Editing a nanobody against a Holliday junction resolvase

The target was a Holliday junction resolvase from Nanoarchaeota, possibly a single domain of it: MANNYKIGYYYERKVKSILEKQGYTTWRTPGSHSPIDIIALSRDGKIKLIQVKRNRKKIKLHNINYMDLYQLYNLVKYYEKSQNIDIEVWIFNENNLDIYNKNDILNIKNAISLQS

The starting nanobody, numbered sequentially along its chain, was: QVQLVESGGGSVQAGGSLRLSCVASGDTLRIQGMGWFRQAPGKEREGVAALRKAVESYYYADSVKGRFTVSLDNAKNTVYLQMNSLKPEDTALYYCAATNVGGRVTLGPKQFDYWGQGTQVTVSA

Modelled complex:
């Protein structure tokens, strides 16, 4: 059932287009086991690691798949102090885009604990 | 390119209420934060209220807490400022502002990339 709403190439290409207009070089990640869908590199060497989600209804960060969220949290924790690596979740809802950053992901620790 | 157009300013007696609106148009999908600033004659521009869209965080200047409420109608790309219990000290030109960087939403004006032309609010004693 989750696969019926999997973000396809359309929304990932939309993320790439937005970032490329801002001067990033972007790649889609291969495979389905990565918590990151898009890698973006700026001219000054900064890196964005982006998970792309789509949902018909507006959802908050803690409502995404628990295993994806757990993997994102661990990745953010590992790079917590990096000034050059941003980790983001981009959630598309019809005519809306919400972007969550490293600090948002770190702050869901209590939500993960309450859900488990 | 984002355009911001404020409306709803005017004159009101102390104790009254006004509701400001700010409509965003253009490349609005990436907007992650919006806020209201004000500037009285002879003073520096100051942050009044701001919100961060994704996390639904709200920020208010101490001078307006409990009296002003910022809100967003995401479907209309419109941010509102409900101003209650207005005081003569609230007289100022009120500006709408927006940013694409949600982690930098504060009451500091340097964190905002897009600005409206302002709408005048005048509160008489």
């Amino acid at each position: 059932m989750a696969n019926n709403y999997k973000i396809g190439y359309y929304y990932e290409r939309k993320v790439k287009s937005i970032l490329e207009k801002q001067g990033y070089t972007t790649w889609r990640t291969p495979g389905s086991h990565s918590p990151i869908d898009i890698i973006a590199l700026s001219r000054d060497g900064k890196i964005k690691l982006i998970q792309v989600k789509r949902n018909r209804k507006k959802i908050k960060l803690h409502n995404i798949n628990y295993m994806d969220l757990y993997q994102l949290y661990n990745l953010v924790k590992y790079y917590e102090k990096s000034q050059n690596i941003d980790i983001e979740v981009w959630i598309f809802n019809e005519n809306n885009l919400d972007i969550y950053n490293k600090n948002d992901i770190l702050n869901i620790k209590n939500a993960i604990s309450l859900q488990s | 390119q984002v355009q911001l157009v404020e409306s709803g300013g005017g004159s009101v007696q102390a104790g009254g209420s006004l509701r400001l609106s700010c409509v965003a148009s253009g490349d609005t999908l990436r907007i992650q934060g919006m806020g209201w600033f004000r500037q009285a004659p002879g003073k520096e521009r100051e942050g009044v209220a701001a919100l961060r869209k994704a996390v639904e965080s709200y920020y208010y200047a101490d001078s307006v807490k409990g009296r002003f409420t910022v809100s967003l109608d995401n479907a209309k790309n419109t941010v509102y400022l409900q101003m209650n219990s207005l005081k003569p000290e609230d007289t100022a030109l009120y500006y709408c502002a927006a940013t694409n960087v949600g982690g930098r939403v504060t009451l500091g004006p340097k964190q905002f990339d897009y600005w409206g032309q302002g709408t005048q609010v005048t509160v008489s004693a």

Nobody measured binding here; all structures and outcomes were computed predictions.

The first trial put leucine in place of the binder's Arg30, a CDR1 residue that rested against the target's Ile18. For this edit, predicted binding was higher, and the variant became the current lead. Leucine kept the contact, and an uncharged side chain probably suited that nonpolar neighbor better.

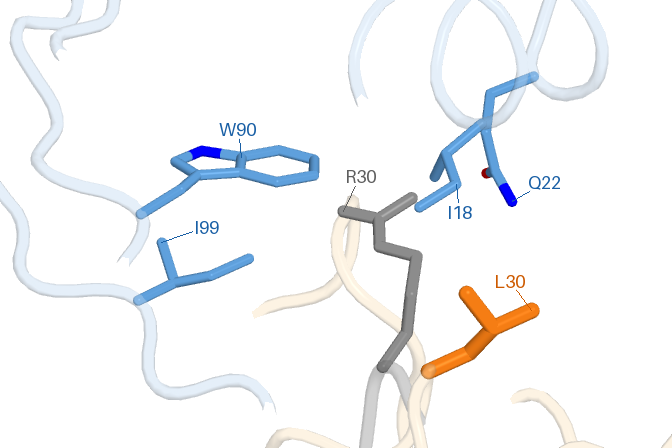
Leucine (orange) in place of Arg30 (gray), with target Ile18, Gln22, Trp90 and Ile99 in blue. The close-ups each come from a single predicted structure, whose polar contacts are dashed; the discussion ignores those that don't recur across predictions.

Trial two put isoleucine in place of the binder's Leu30, phenylalanine in place of Gln32 and leucine in place of CDR2's Arg52. On the target, Leu30 had touched Ile18, Gln32 had hydrogen-bonded to the Leu97 and Ile99 backbone, and Arg52 had bonded to Ile99's backbone and paired with Asp104. The variant was predicted to bind far worse, and no reliable pose emerged. Removing those polar anchors was a plausible cause.

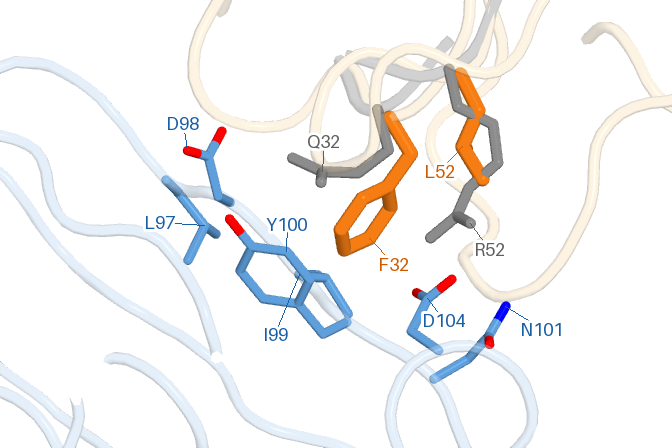
Phenylalanine 32 and leucine 52, overlaid on the earlier pose, near target Leu97, Ile99 and Asp104.

Trial three put isoleucine in place of both Leu29 and Leu30, and glutamate in place of CDR2's Lys53. Leu29 had nestled against the target's Asn96 and Leu97, Lys53 had hydrogen-bonded to both, and Leu30 had touched its Ile18. This binder was predicted to bind far more weakly than the current lead. The isoleucines kept their partners, but Lys53's bonds vanished, the pose shifted, and framework Asn74 lost its bond to target Asn96. The charge reversal may have contributed.

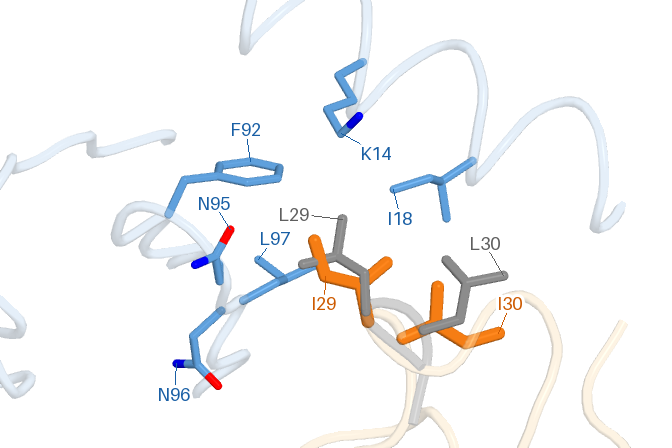
Isoleucines 29 and 30 near target Ile18, Asn96 and Leu97.

Trial four put isoleucine in place of Leu29, tyrosine in place of CDR2's Ala54 and serine in place of CDR3's Val101. On the target, Leu29 had touched Asn96 and Leu97, Ala54 had touched Asp98 and Tyr100, and Val101 had touched Trp90 and Ile99. Under these edits, the predicted interface became far weaker, with no dependable pose. Tyrosine may have been too bulky, though it was not tested alone.

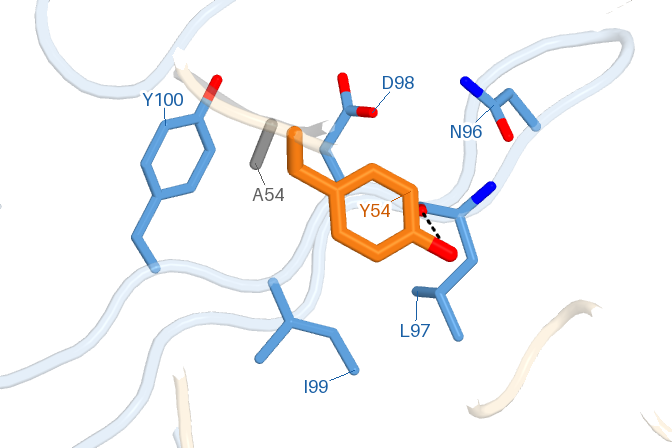
Tyrosine in place of Ala54, near target Asp98 and Tyr100.

Trial five put valine in place of Leu30, beside the target's Ile18. Predicted binding held about steady, so leucine stayed. Valine still reached Ile18, and the binder's Asn100 gained a hydrogen bond to target Gln22. A smaller nonpolar side chain apparently sufficed.

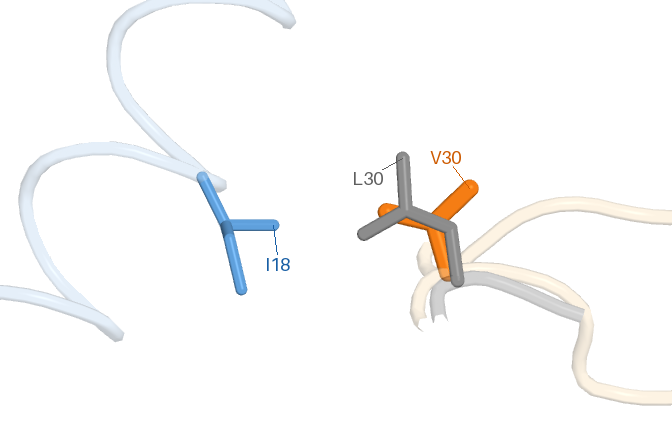
Valine in place of Leu30, beside target Ile18.

Trial six put valine in place of Ala54, which lay against the target's Asp98 and Tyr100 and hydrogen-bonded to Tyr100 through its own backbone. The variant was predicted to bind worse. The packing survived, but that bond disappeared, as did Arg52's to the target's Ile99 backbone. The branched side chain probably pushed CDR2 slightly away.

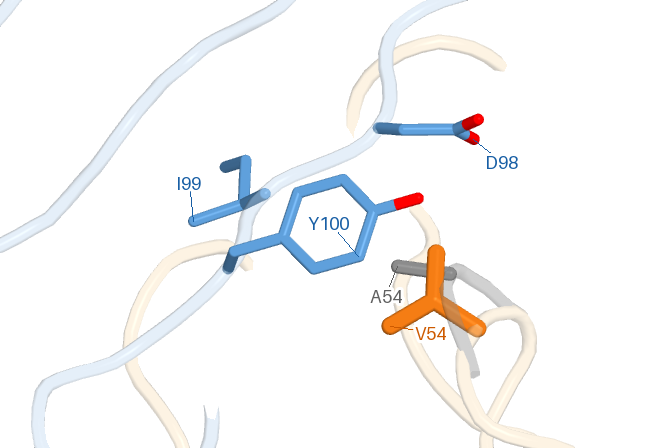
Valine in place of Ala54, near target Asp98, Ile99 and Tyr100.

Trial seven put arginine in place of Leu30, beside target Ile18, and asparagine in place of Ala54, beside target Asp98 and Tyr100. This binder was expected to bind far more weakly than the current lead, and could not be placed with confidence. It undid the first gain and may also have crowded position 54.

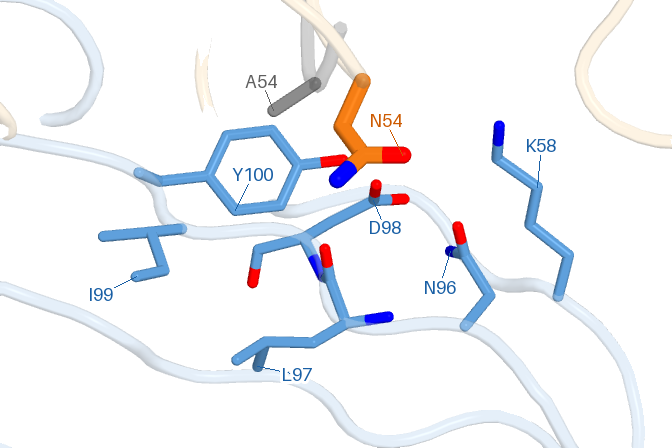
Asparagine 54, overlaid on the earlier pose, near target Asp98 and Tyr100.

Trial eight put asparagine in place of Leu29, which leaned on the target's Asn96 and Leu97. Under this edit, the modelled interface became weaker. Asparagine only grazed target Asn95 and Leu97, and the binder's Asn74 lost its bond to Asn96. A polar side chain seemed a poor substitute for leucine's packing.

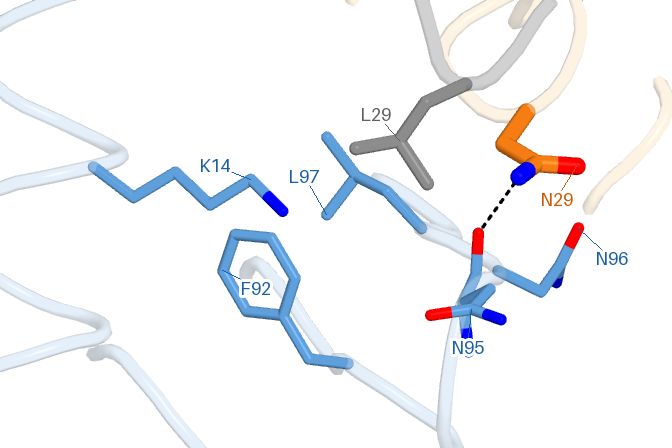
Asparagine in place of Leu29, near target Asn95, Asn96 and Leu97.

Trial nine put arginine in place of CDR1's Gly33 and, in CDR3, alanine in place of Gly102 and aspartate in place of Arg104. None had contacted the target consistently. For these edits, predicted binding was higher, and all three entered the current lead. Ala102 met target Ile99, while the binder's Val101 left Ile99 and Trp90. Gln32 gained packing against target Asp98, and Lys53's backbone bonded to target Lys58. Arg33 found no lasting partner, and the binder's new Asp104 sat near the target's own Asp104. The added contacts perhaps outweighed that repulsion, but no single edit could be credited.

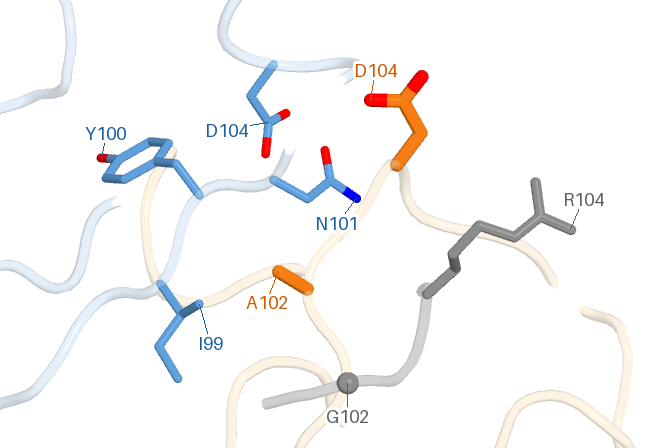
Alanine 102 and aspartate 104 near target Ile99 and Asp104, with the old binder overlaid on the new pose.

Trial ten put glutamine in place of Arg52, asparagine in place of Lys53 and glutamate in place of CDR3's Gly103. On the target, Arg52 had held Ile99 and Asp104, Lys53 had held Lys58, Asn96 and Leu97, and Gly103 had brushed Asn101. The variant was predicted to bind far worse, without a trustworthy pose. A more negative binder probably suited the target's nearby aspartates poorly.

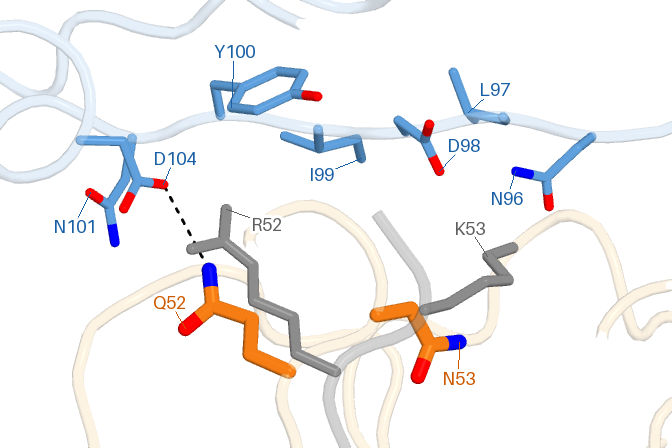
Glutamine 52 and asparagine 53 near target Asn96, Leu97, Ile99 and Asp104.

Trial eleven put serine in place of CDR3's Lys110, which had no regular target contact. This binder was predicted to bind about as strongly as the current lead, which stayed unchanged. Serine found no partner either, suggesting a position outside the interface.

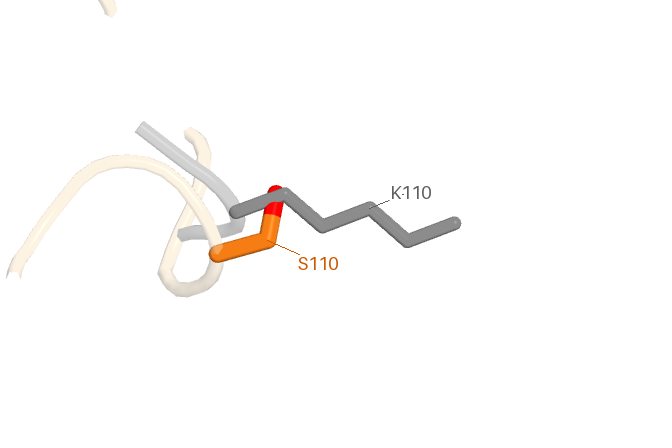
Serine in place of Lys110, with no target residue close enough to draw.

Trial twelve put alanine in place of Leu30, beside target Ile18, and threonine in place of CDR2's Val55, against target Tyr100. Under these edits, the predicted interface became stronger, and both were carried forward. Alanine only skimmed target Ile18 and Leu97, threonine stayed on Tyr100, and the binder's Glu56 gained a salt bridge to target Lys60. That bridge may have explained the gain, though neither edit was isolated.

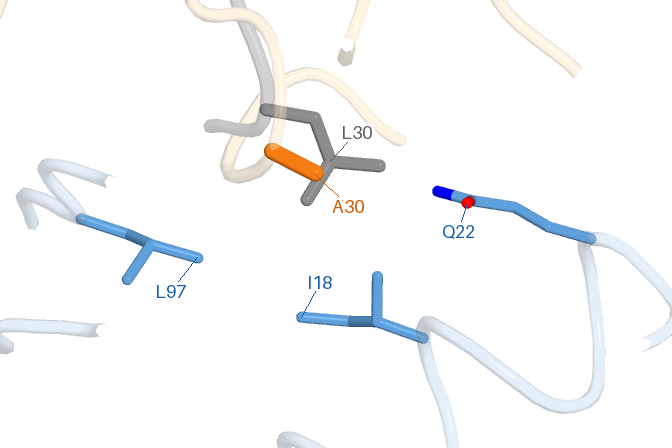
Alanine in place of Leu30, near target Ile18, Gln22 and Leu97.

Trial thirteen put serine in place of CDR1's Asp27, isoleucine in place of Thr55 and leucine in place of Gly103. These had respectively paired with target Lys21, rested on Tyr100 and brushed Asn101. For these edits, predicted binding was lower. The latter contacts persisted, and Ala102's backbone gained a bond to Asn101, so the lost Lys21 salt bridge was a likely cost.

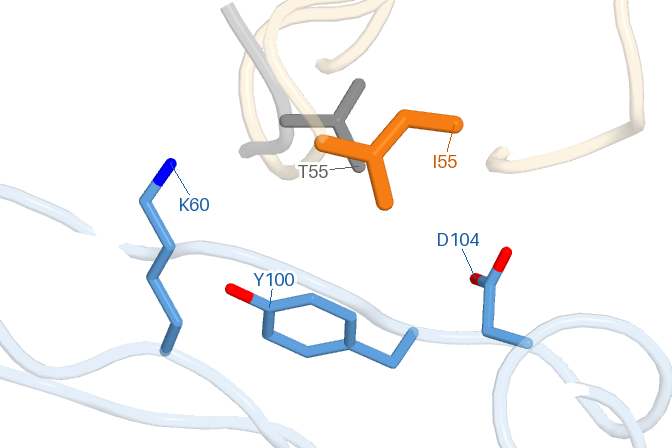
Isoleucine in place of Thr55, near target Lys60, Tyr100 and Asp104.

Trial fourteen put valine in place of Leu29, which lay against the target's Asn96 and Leu97. The variant was predicted to bind worse. Valine retained only Asn96, apparently being too short to reach Leu97.

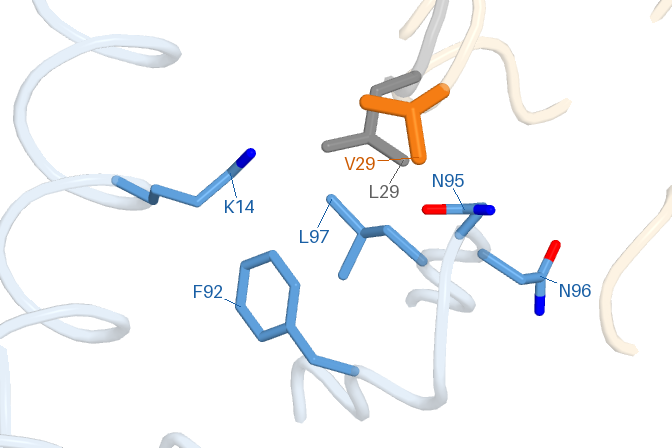
Valine in place of Leu29, near target Asn96 and Leu97.

Trial fifteen put aspartate in place of CDR2's Glu56, the partner of target Lys60. This binder was expected to bind about as strongly as the current lead, so glutamate stayed. Aspartate paired with both Lys58 and Lys60 on the target, suggesting that either acid served, with no evident benefit from the extra bridge.

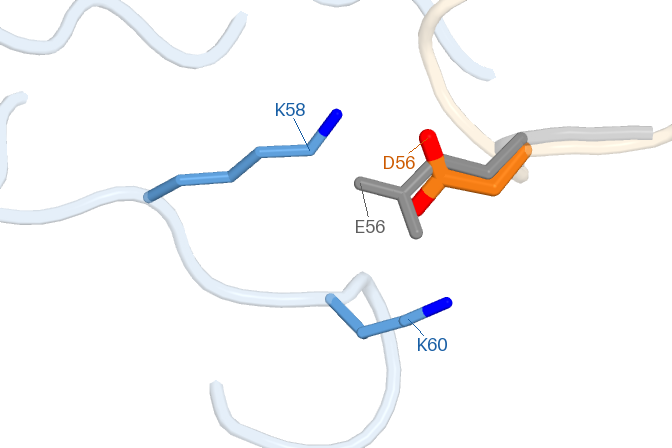
Aspartate in place of Glu56, near target Lys58 and Lys60.

Trial sixteen put phenylalanine in place of Leu29, glutamine in place of Glu56 and aspartate in place of Ala102. On the target, Leu29 had touched Asn96 and Leu97, Glu56 had paired with Lys60, and Ala102 had touched Ile99. Under these edits, the modelled interface became far weaker. Phenylalanine reached target Lys14, Phe92 and Leu97, but the salt bridge disappeared, and Asp102 approached the target's Asp104. Lys53 and Asn74 also lost their bonds to target Leu97 and Asn96, respectively. Those losses and the repulsion probably outweighed the ring's packing.

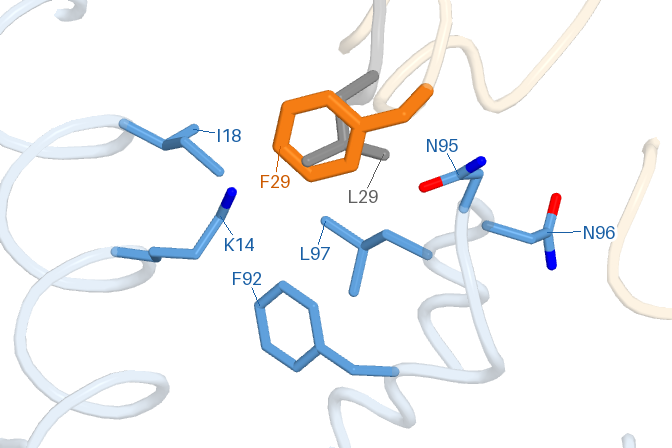
Phenylalanine in place of Leu29, near target Lys14, Phe92 and Leu97.

Trial seventeen put serine in place of Thr55, asparagine in place of Glu56 and aspartate in place of Gly103. Their respective target neighbors had been Tyr100, Lys60 and Asn101. For these edits, predicted binding was lower. Serine left Tyr100, asparagine merely grazed Lys60, and Asp103 approached target Asp86. New hydrogen bonds from CDR3 to Asn101 apparently did not compensate.

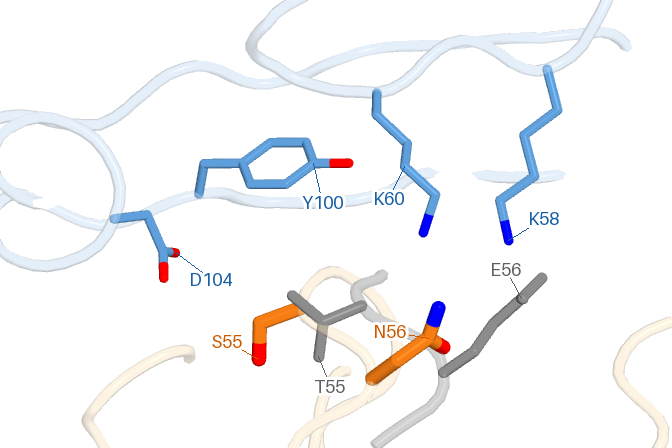
Serine 55 and asparagine 56 near target Lys60, Tyr100 and Asp104.

The best design overall came from trial twelve and was predicted to bind far better than the start, with a confidently modelled interface. It carried Ala30, Arg33, Thr55, Ala102 and Asp104: QVQLVESGGGSVQAGGSLRLSCVASGDTLAIQRMGWFRQAPGKEREGVAALRKATESYYYADSVKGRFTVSLDNAKNTVYLQMNSLKPEDTALYYCAATNVAGDVTLGPKQFDYWGQGTQVTVSA

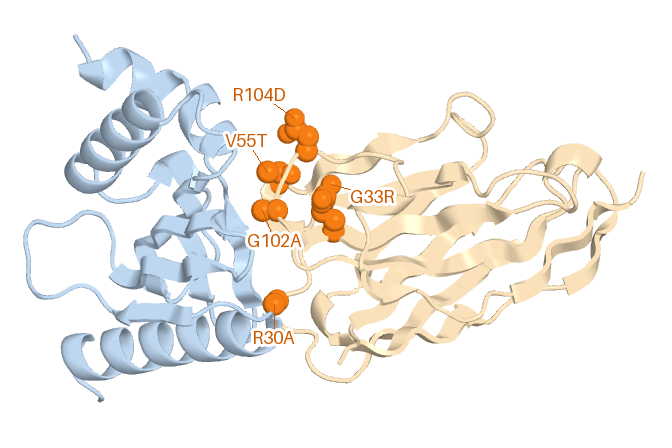
The final complex, with the target pale blue, the binder pale orange and side chains differing from the start as orange spheres.

The predictions favored a binder that gripped the target's strand from Asn96 to Tyr100. On the binder, that meant Gln32, Arg52 and Lys53 for hydrogen bonds to the strand's backbone, and Asn74 for a bond to Asn96. For packing, they favored leucine at 29, a small alanine at 54 and, within combined edits, threonine at 55 and alanine at 102. Position 30 suited a nonpolar residue and needed little bulk. Around this core, the binder's Asp27, Arg52 and an acid at 56 complemented the target's Lys21, Asp104 and Lys60.

The predictions argued against a shorter or polar residue at 29 and a larger one at 54. Less certainly, since those edits came in groups, they argued against removing the polar anchors or salt bridges, and against acids at 102 or 103, near the target's aspartates.